The target is a bacterial FlgD/Vpr Ig-like domain-containing protein: MHQNYPNPFNPSTEIRFEIPTARDVQLRIYNQLGQTVRTLVDNRMKAGTYALEWDGQDQMGRSVASGVYFYNLEAGDFNQIRKMTLVK

The starting binder is an antibody Fv: VH: QVQLVQSGPEVKKPGASVKVSCKASGYNFTSSIISWVRQAPGQGLEWLGWIMIHVDKTNYAQKFQGRVTMTTDTSTSTASMELRSLRSDDTAVYYCARMLVYDVNADDDDDENEEYPWGQGTLVTVSS VL: DIQMTQSPVSLSASVGDRVTITCRASQSILGYLNWYQQKPGRAPKLLIYYASRLATGGPSRFSGRGSETEFSLTISSLQPEDFATYYCQQDYSSPYTFGQGTKLEIK

Predicted starting complex, target first:
């Protein structure tokens, strides 16, 4: 999973990742307290290269505050978290 | 008082593993991120990775991917780093640190009062 | 990986001097540059974060400048306690790499 671009971002950023074989995939966004802000992916995905956008909205479609956020890809045994910054 | 206190020095043979522990006090350990950094003799600081404690998720430097494991025990406020398949060039002082997290927005000064301590370091010596 | 290159490698100066240490990134890191002070036998201590923000409890004689690829740390009036090695670090993209260090010797 790659570092998001742009970073910092306002209000949208792109998260790129590769899935080598079909597997269950989760892509979640957390705030600094570790609370889930948004789940972008929670399903089985085929092998491929993906680019997903986060629009700076929570699961309810509300704009989140500017600040530091974390995104995690979990895909089989792969598990990686990265940091990103939303500016306004 | 905000502190990170690390386990004592270790002497290991090539091919062995080492586990360095880091006990936190004086701040909310569970809501923080612990990074691990090492310093080999005569060299600068080398970043190993970090763990976001609340969600139990990690980011490892590619150089250490497959050899390093970072874990936490929130009941004891303890972070641990295990390095496997040790080589002589793994001889270093290993530090844990509360990872610096800051908001880049111009009017945010809430981070002025946060402390980001480092542990005292743990010497790991790998020799035949 | 983003490489961080510090200059000079070592520096001698007198108490009261103005000292400037530079740090260059191999690619743009915007303002995501931190400065650490390390005294012999001790862990690094944060001095400056986000290029120019003074860490809590940091002496006001320390200041940071720069953006993109070129950064500097300035000590406006060198004190005896400033004998240390100084490291820059980028926290723009992992791995969060450090410069090789600048050893500051007081006369």
């Amino acid at each position: 999973m790659h570092q998001n671009y742009p970073n910092p971002f306002n209000p949208s950023t792109e998260i790129r990742f590769e899935i080598p074989t079909a597997r269950d995939v989760q892509l979640r966004i957390y705030n600094q307290l570790g609370q889930t802000v948004r789940t972008l992916v929670d399903n089985r995905m085929k092998a491929g290269t993906y680019a997903l956008e986060w629009d700076g909205q929570d699961q309810m479609g509300r704009s989140v505050a500017s600040g530091v956020y974390f995104y995690n890809l979990e895909a089989g045994d792969f598990n990686q978290i990265r940091k990103m910054t939303l500016v306004k | 008082q905000v502190q990170l206190v690390q386990s004592g020095p270790e002497v290991k043979k090539p091919g062995a593993s080492v586990k360095v522990s880091c006990k936190a006090s004086g701040y909310n350990f569970t809501s923080s991120i612990i990074s691990w950094v090492r310093q080999a003799p005569g060299q600068g600081l080398e970043w190993l990775g970090w763990i976001m404690i609340h969600v139990d998720k990690t980011n490892y430097a590619q150089k250490f991917q497959g050899r390093v494991t970072m874990t936490t025990d929130t009941s004891t406020s303890t972070a641990s780093m295990e390095l496997r398949s040790l080589r002589s060039d793994d001889t270093a002082v290993y530090y844990c640190a509360r990872m610096l997290v800051y908001d880049v927005n111009a009017d945010d000064d809430d981070d002025e009062n946060e402390e980001y301590p480092w542990g005292q370091g743990t010497l790991v010596t790998v020799s035949s | 990986d983003i490489q961080m290159t510090q200059s000079p490698v070592s520096l001698s100066a007198s108490v009261g001097d103005r000292v400037t240490i530079t740090c260059r990134a191999s690619q743009s890191i915007l303002g995501y540059l931190n400065w650490y002070q390390q005294k012999p036998g001790r862990a690094p201590k944060l001095l400056i974060y986000y290029a120019s923000r003074l860490a809590t409890g940091g002496p006001s004689r320390f200041s940071g400048r720069g953006s993109e690829t070129e950064f500097s740390l300035t000590i406006s009036s060198l004190q005896p306690e400033d004998f240390a090695t100084y490291y820059c670090q980028q926290d723009y993209s992992s791995p969060y790499t450090f410069g090789q260090g600048t050893k500051l010797e007081i006369k």

Binder residues carry H: or L: for the heavy or light chain, target residues have no prefix, and numbering is sequential along each chain. Every structure here is a computed model, and every binding outcome is a prediction, not a measurement.

The site is mostly β-strand, with some neighboring loops. At the start, H:Ile33, H:Trp50 and H:Met52 gather around Phe70, and the last two also reach Ile81. H:Lys57 forms a salt bridge with Glu74, while CDR-H3 meets Gln32 and Val68. The light chain rests against Pro8 and hydrogen-bonds to Asn7, Arg82 and Thr85. Each trial is compared with the working design, the best one so far.

## Trial 1

The substitution modeled here is H:Y102V, and it appears to impair binding. This CDR-H3 position only grazes Val68 with either side chain. Elsewhere, L:Tyr92 gains packing on Asn7 while H:Met52 leaves Ile81. The local contacts do not explain the decline.

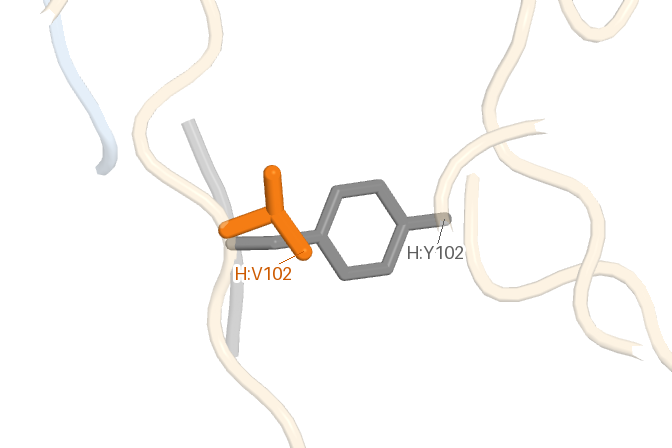
H:Y102V has no target residue near enough to draw; close-ups show old side chains in gray, new ones in orange and target residues in blue. Throughout, dashed lines are the polar contacts of just the one model drawn; a bond that most other predictions lack is treated as absent in the text.

## Trial 2

For H:N59F with L:Y32F, the predicted binding outlook is negative. In CDR-H2, H:Phe59 trades the asparagine's hydrogen bond to the Ile81 backbone for packing on Gln80 and Arg82. In CDR-L1, L:Phe32 stays against Pro8 but lacks the hydroxyl to bond with Thr85. Gains elsewhere, including a salt bridge from L:Asp91 to Lys83, apparently fail to compensate.

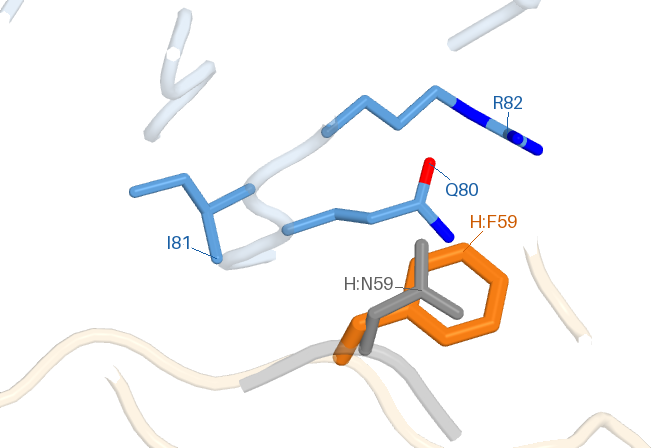
H:N59F with Gln80, Ile81 and Arg82.

## Trial 3

If L:S93F is engineered into the binder, the target is expected to find it a far looser partner. The CDR-L3 serine lies just within reach of Gln3 and Arg82. The variant has no reliable placement, so we can only infer that a large nonpolar ring suits this polar spot poorly.

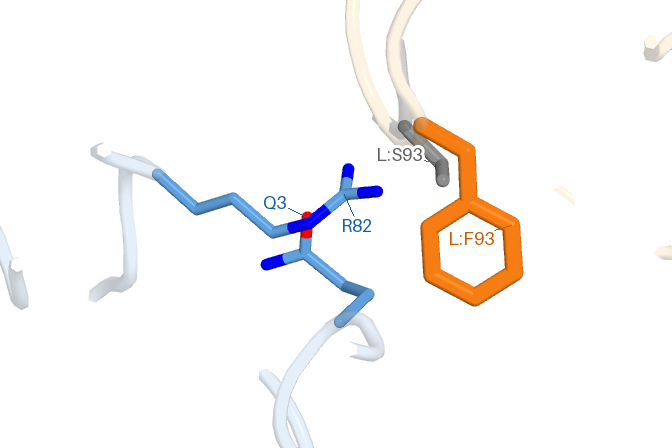
L:S93F with Gln3 and Arg82.

## Trial 4

After H:V55S and L:Y32F, predicted binding deteriorates sharply. H:Val55 in CDR-H2 packs against Tyr30 and Gly34, and serine offers less nonpolar surface. The light-chain substitution again removes the hydroxyl that bonds to Thr85. The modeled complex is too uncertain to show new contacts, and neither substitution can be blamed alone.

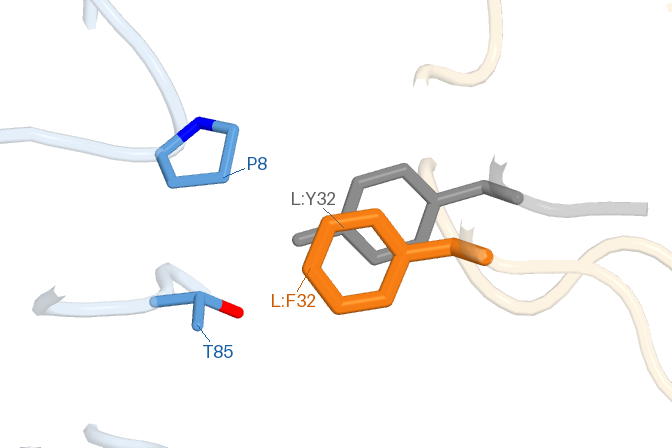
L:Y32F with Pro8 and Thr85.

## Trial 5

The variant with H:L100V, H:D103F and L:L30P shows reduced predicted binding. In CDR-H3, H:Leu100 brushes Lys83 and H:Asp103 skims Ser66 through Val68, while L:Leu30 in CDR-L1 packs on Pro8. Proline restricts the backbone and could reshape that loop, but without a trustworthy pose the cause stays open.

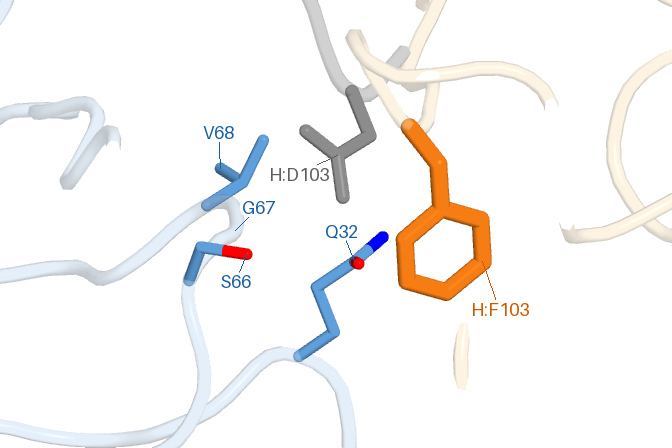
H:D103F, laid onto the earlier design's pose, with Gln32, Ser66, Gly67 and Val68.

## Trial 6

Applying H:T58K yields a looser binder in the model. H:Thr58 in CDR-H2 makes a backbone-to-backbone hydrogen bond with Ile81, whereas lysine only grazes Asn79 through Ile81. H:Met52 also leaves Ile81, and L:Tyr92 loses its bond to Asn7. Lysine has the same backbone groups, so the lost bond suggests a small displacement. Threonine's branched side chain may help hold the backbone extended.

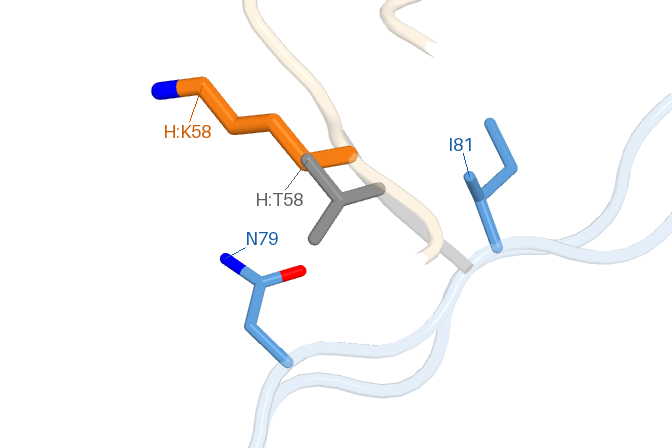
H:T58K with Asn79 and Ile81.

## Trial 7

Here H:V55I, H:D103G and L:Y32A are modeled together, and they appear to impair binding severely. Isoleucine adds bulk where valine meets Tyr30 and Gly34, and glycine makes CDR-H3 more flexible near Ser66. Alanine removes both the ring on Pro8 and the hydroxyl bonded to Thr85. No dependable pose emerges to separate these effects.

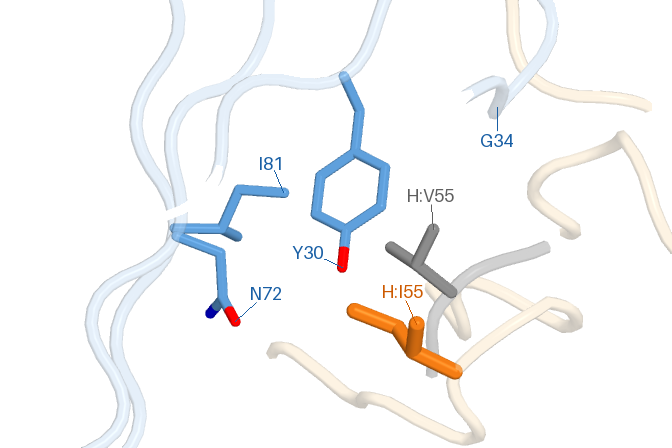
H:V55I with Tyr30, Gly34, Asn72 and Ile81.

## Trial 8

With H:S31G and H:N105F, the computed binding outlook is strongly negative. Both original residues are peripheral: H:Ser31 in CDR-H1 is near Gln32, and H:Asn105 in CDR-H3 is near Ser66, Gly67 and the target's C-terminus. The variant's placement is uncertain, and such faint contacts do not explain so large a loss.

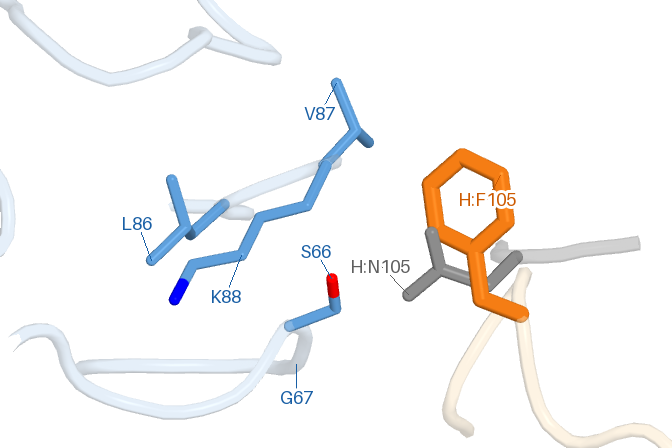
H:N105F with Ser66, Gly67, Leu86, Val87 and Lys88.

## Trial 9

If H:V55S, H:N59F and H:Y102V are introduced together, the target is predicted to find a far tighter partner. All three enter the working design.

The pose shifts. H:Ser55 exchanges valine's packing for a hydrogen bond to the Gly34 backbone. H:Phe59 gives up the bond to Ile81 and instead packs on Asn79 and Ile81. H:Val102 now packs on Val68, and its backbone bonds to Gln32. H:Ser31, H:Ile33 and H:Met52 gain Leu33, Gly34 and Tyr30 respectively, although H:Trp50 leaves Arg82, H:Met52 leaves Ile81 and H:His54 leaves Gly34.

Each substitution has already appeared in a variant that ranks lower. Their value probably depends on the shifted pose they reach together, so none takes the credit alone.

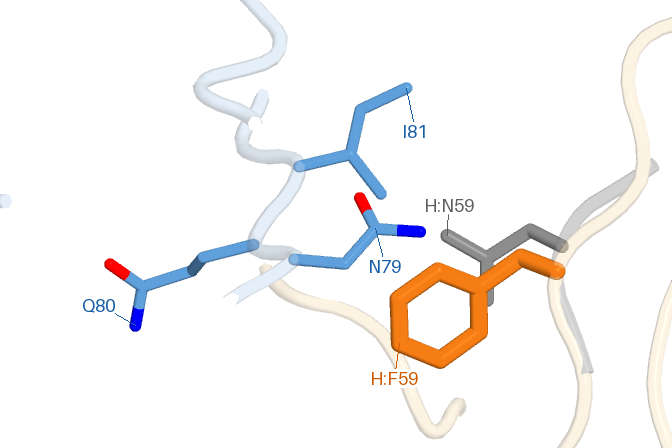
H:N59F with Asn79, Gln80 and Ile81, the old binder laid onto the new pose.

## Trial 10

Following H:L100Y, modeled binding falls steeply. The leucine now only brushes Gln32, and tyrosine finds no lasting target contact. Despite new CDR-L3 hydrogen bonds, packing is lost between H:Met99 and Phe70, H:Val104 and Ser66, and H:Ile33 and Gly34. The leucine may therefore matter by supporting the shape of CDR-H3.

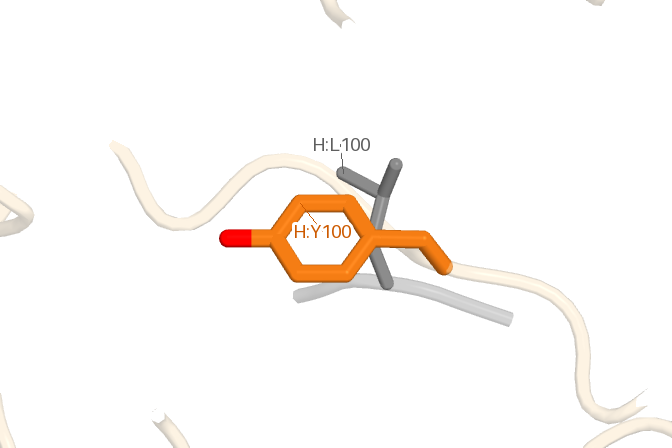
H:L100Y, with no target residue close enough to draw.

## Trial 11

The variant carrying H:S31K and H:T58P shows greatly reduced predicted binding. H:Lys31 packs on Leu33 as serine does, and position H:58 has no persistent contact before or after. However, packing on Gly34, Phe70 and Val68 thins, and H:Lys57 approaches the like-charged Arg28. Proline may distort CDR-H2, though the new lysine could also contribute.

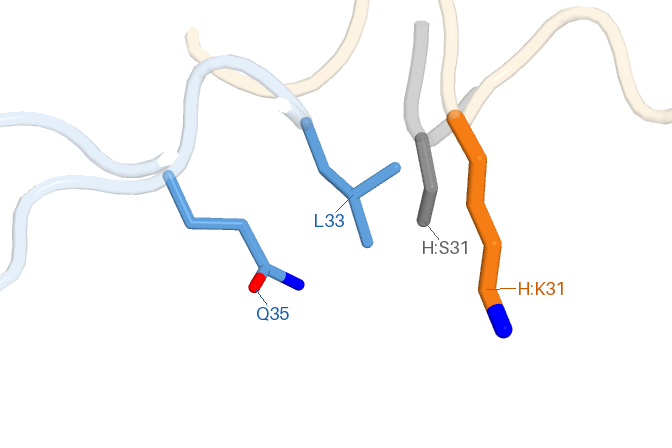
H:S31K with Leu33 and Gln35.

## Trial 12

Together, H:T58G, L:L30R and L:D91E yield a binder expected to be much looser. In the working design, L:Leu30 packs on Gln3 and Asn7, and L:Asp91 in CDR-L3 holds Lys83 by a salt bridge and a backbone hydrogen bond. Glutamate keeps the charge but changes its reach, arginine adds a charge, and glycine may slacken CDR-H2. The model finds no convincing pose, so each explanation is tentative.

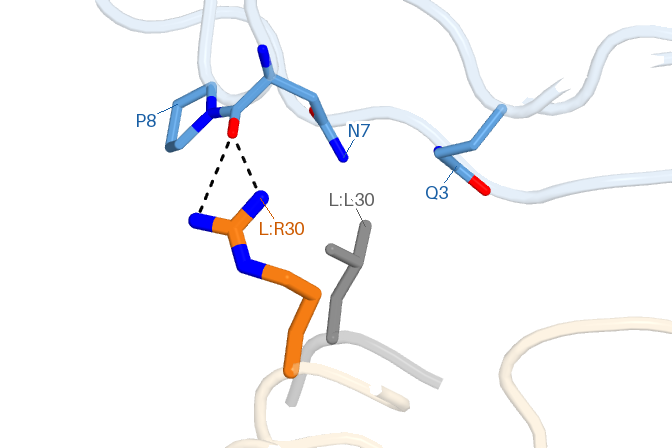
L:L30R with Gln3, Asn7 and Pro8.

## Trial 13

This time H:S31E is modeled, and it appears to leave binding about the same, so the serine stays. Glutamate keeps the contact with Leu33, and H:Lys57 gains packing on Tyr30. Serine, lysine and glutamate all reach Leu33, which suggests that this contact needs no particular side chain.

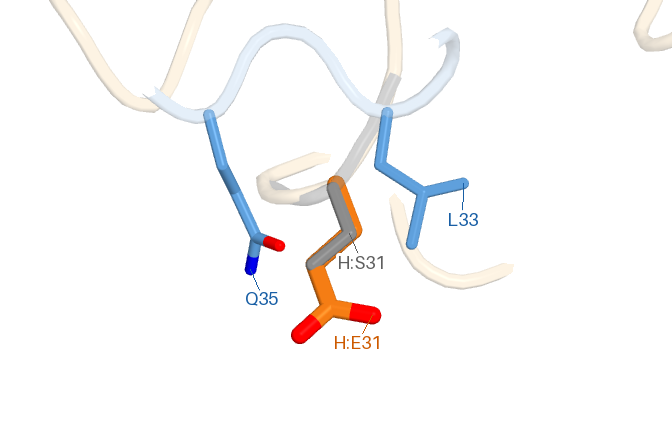
H:S31E with Leu33 and Gln35.

## Trial 14

For H:N105S with L:Y92R, the predicted outlook is much poorer binding. H:Asn105 merely skims Ser66, but L:Tyr92 packs on Gln3, Arg82 and Lys83 and pairs its backbone with Lys83. An arginine there would face two positive residues. Repulsion is a plausible cause, but the variant cannot be placed reliably and the substitutions are not tested separately.

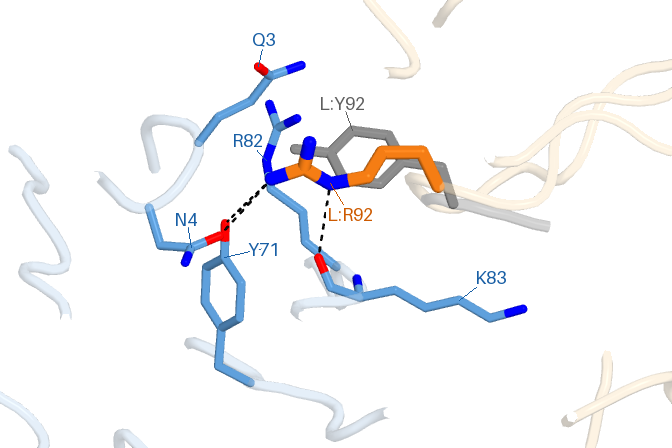
L:Y92R with Gln3, Asn4, Tyr71, Arg82 and Lys83.

## Trial 15

If H:I33F is added, the target is expected to find the binder a tighter partner, and the substitution is carried forward. Isoleucine in CDR-H1 packs on Gly34 and Phe70, and phenylalanine keeps both while adding Gln32 and Leu33. Because glycine has no side chain, it plausibly leaves room for a broad ring. Three CDR-H2 residues also gain packing, while CDR-H3 loses some along Ser66 through Val68.

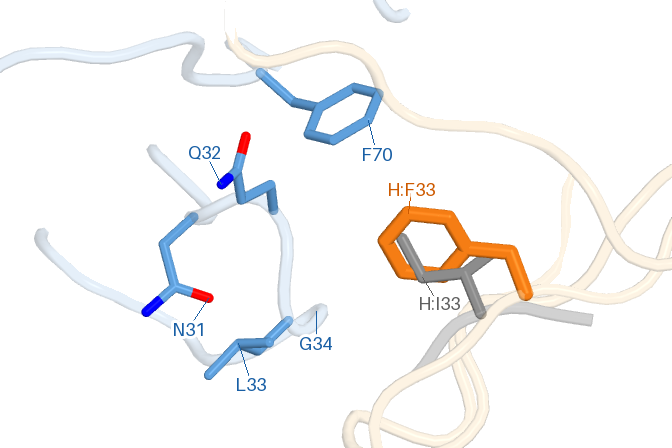
H:I33F with Asn31, Gln32, Leu33, Gly34 and Phe70.

## Trial 16

After H:W50F and L:Y32W, predicted binding improves, and both are kept. The smaller ring at H:50 in CDR-H2 stays on Ile81 but releases Phe70. L:Trp32 retains the tyrosine's packing on Lys83 and adds Val68, giving up the hydrogen bond to Thr85. L:Ser93 gains a bond to Gln80 and L:Ser94 one to the Ile81 backbone, while H:Ser55 leaves Tyr30. These gains may outweigh the losses, but the credit belongs to the pair.

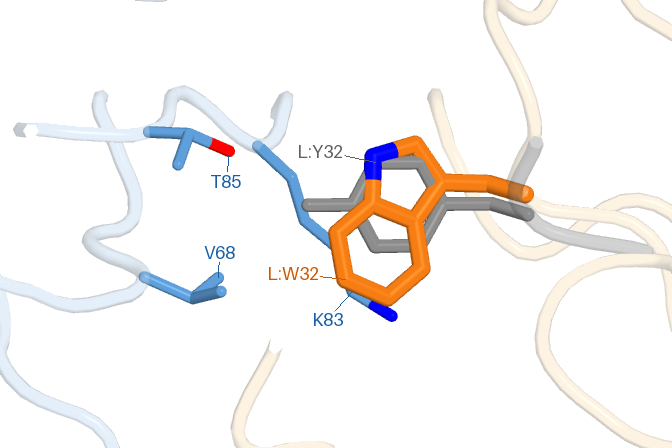
L:Y32W with Val68, Lys83 and Thr85.

## What the target wants

The best design carries H:I33F, H:W50F, H:V55S, H:N59F, H:Y102V and L:Y32W. It has a confidently modeled interface and is predicted to bind far better than the start.

Its sequence is: VH: QVQLVQSGPEVKKPGASVKVSCKASGYNFTSSFISWVRQAPGQGLEWLGFIMIHSDKTFYAQKFQGRVTMTTDTSTSTASMELRSLRSDDTAVYYCARMLVVDVNADDDDDENEEYPWGQGTLVTVSS VL: DIQMTQSPVSLSASVGDRVTITCRASQSILGWLNWYQQKPGRAPKLLIYYASRLATGGPSRFSGRGSETEFSLTISSLQPEDFATYYCQQDYSSPYTFGQGTKLEIK

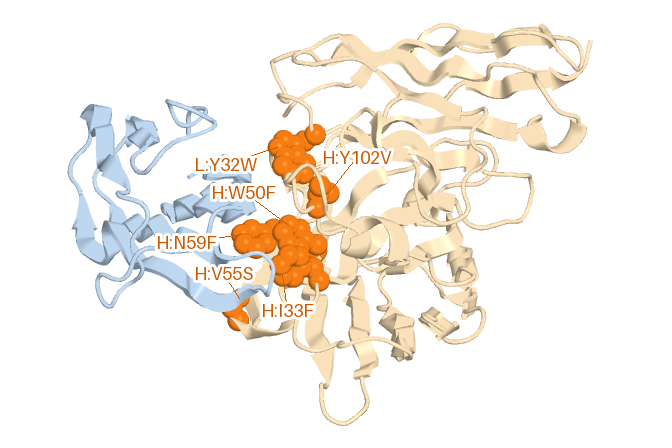
The final complex, with the target in pale blue, the binder in pale orange and side chains that differ from the start as orange spheres.

The predictions favor nonpolar cover over Phe70 and Ile81. H:Phe33, H:Met52 and H:Met99 surround Phe70, while H:Phe50 and H:Phe59 cover Ile81. Nearby, L:Trp32 and H:Val104 pack on Val68. Of these choices, only phenylalanine at H:33 is shown to help in isolation.

Around that core, the models favor hydrogen bonds to exposed backbone, with a small hydroxyl at H:55 for Gly34 and CDR-L3 pairing along Ile81 and Lys83. The backbone of H:Val102 also bonds to Gln32. Lys83 is met by an acid at L:91 and an aromatic ring at L:92, and Glu74 by H:Lys57, although that lysine also sits near Arg28.

The predictions argue against a bulky ring at L:93, tyrosine at H:100 and replacing H:Thr58. More tentatively, they disfavor positive charge facing Arg82 and Lys83. They also favor keeping serine at H:55, phenylalanine at H:59 and valine at H:102 together, since their modeled benefit appears only as a set.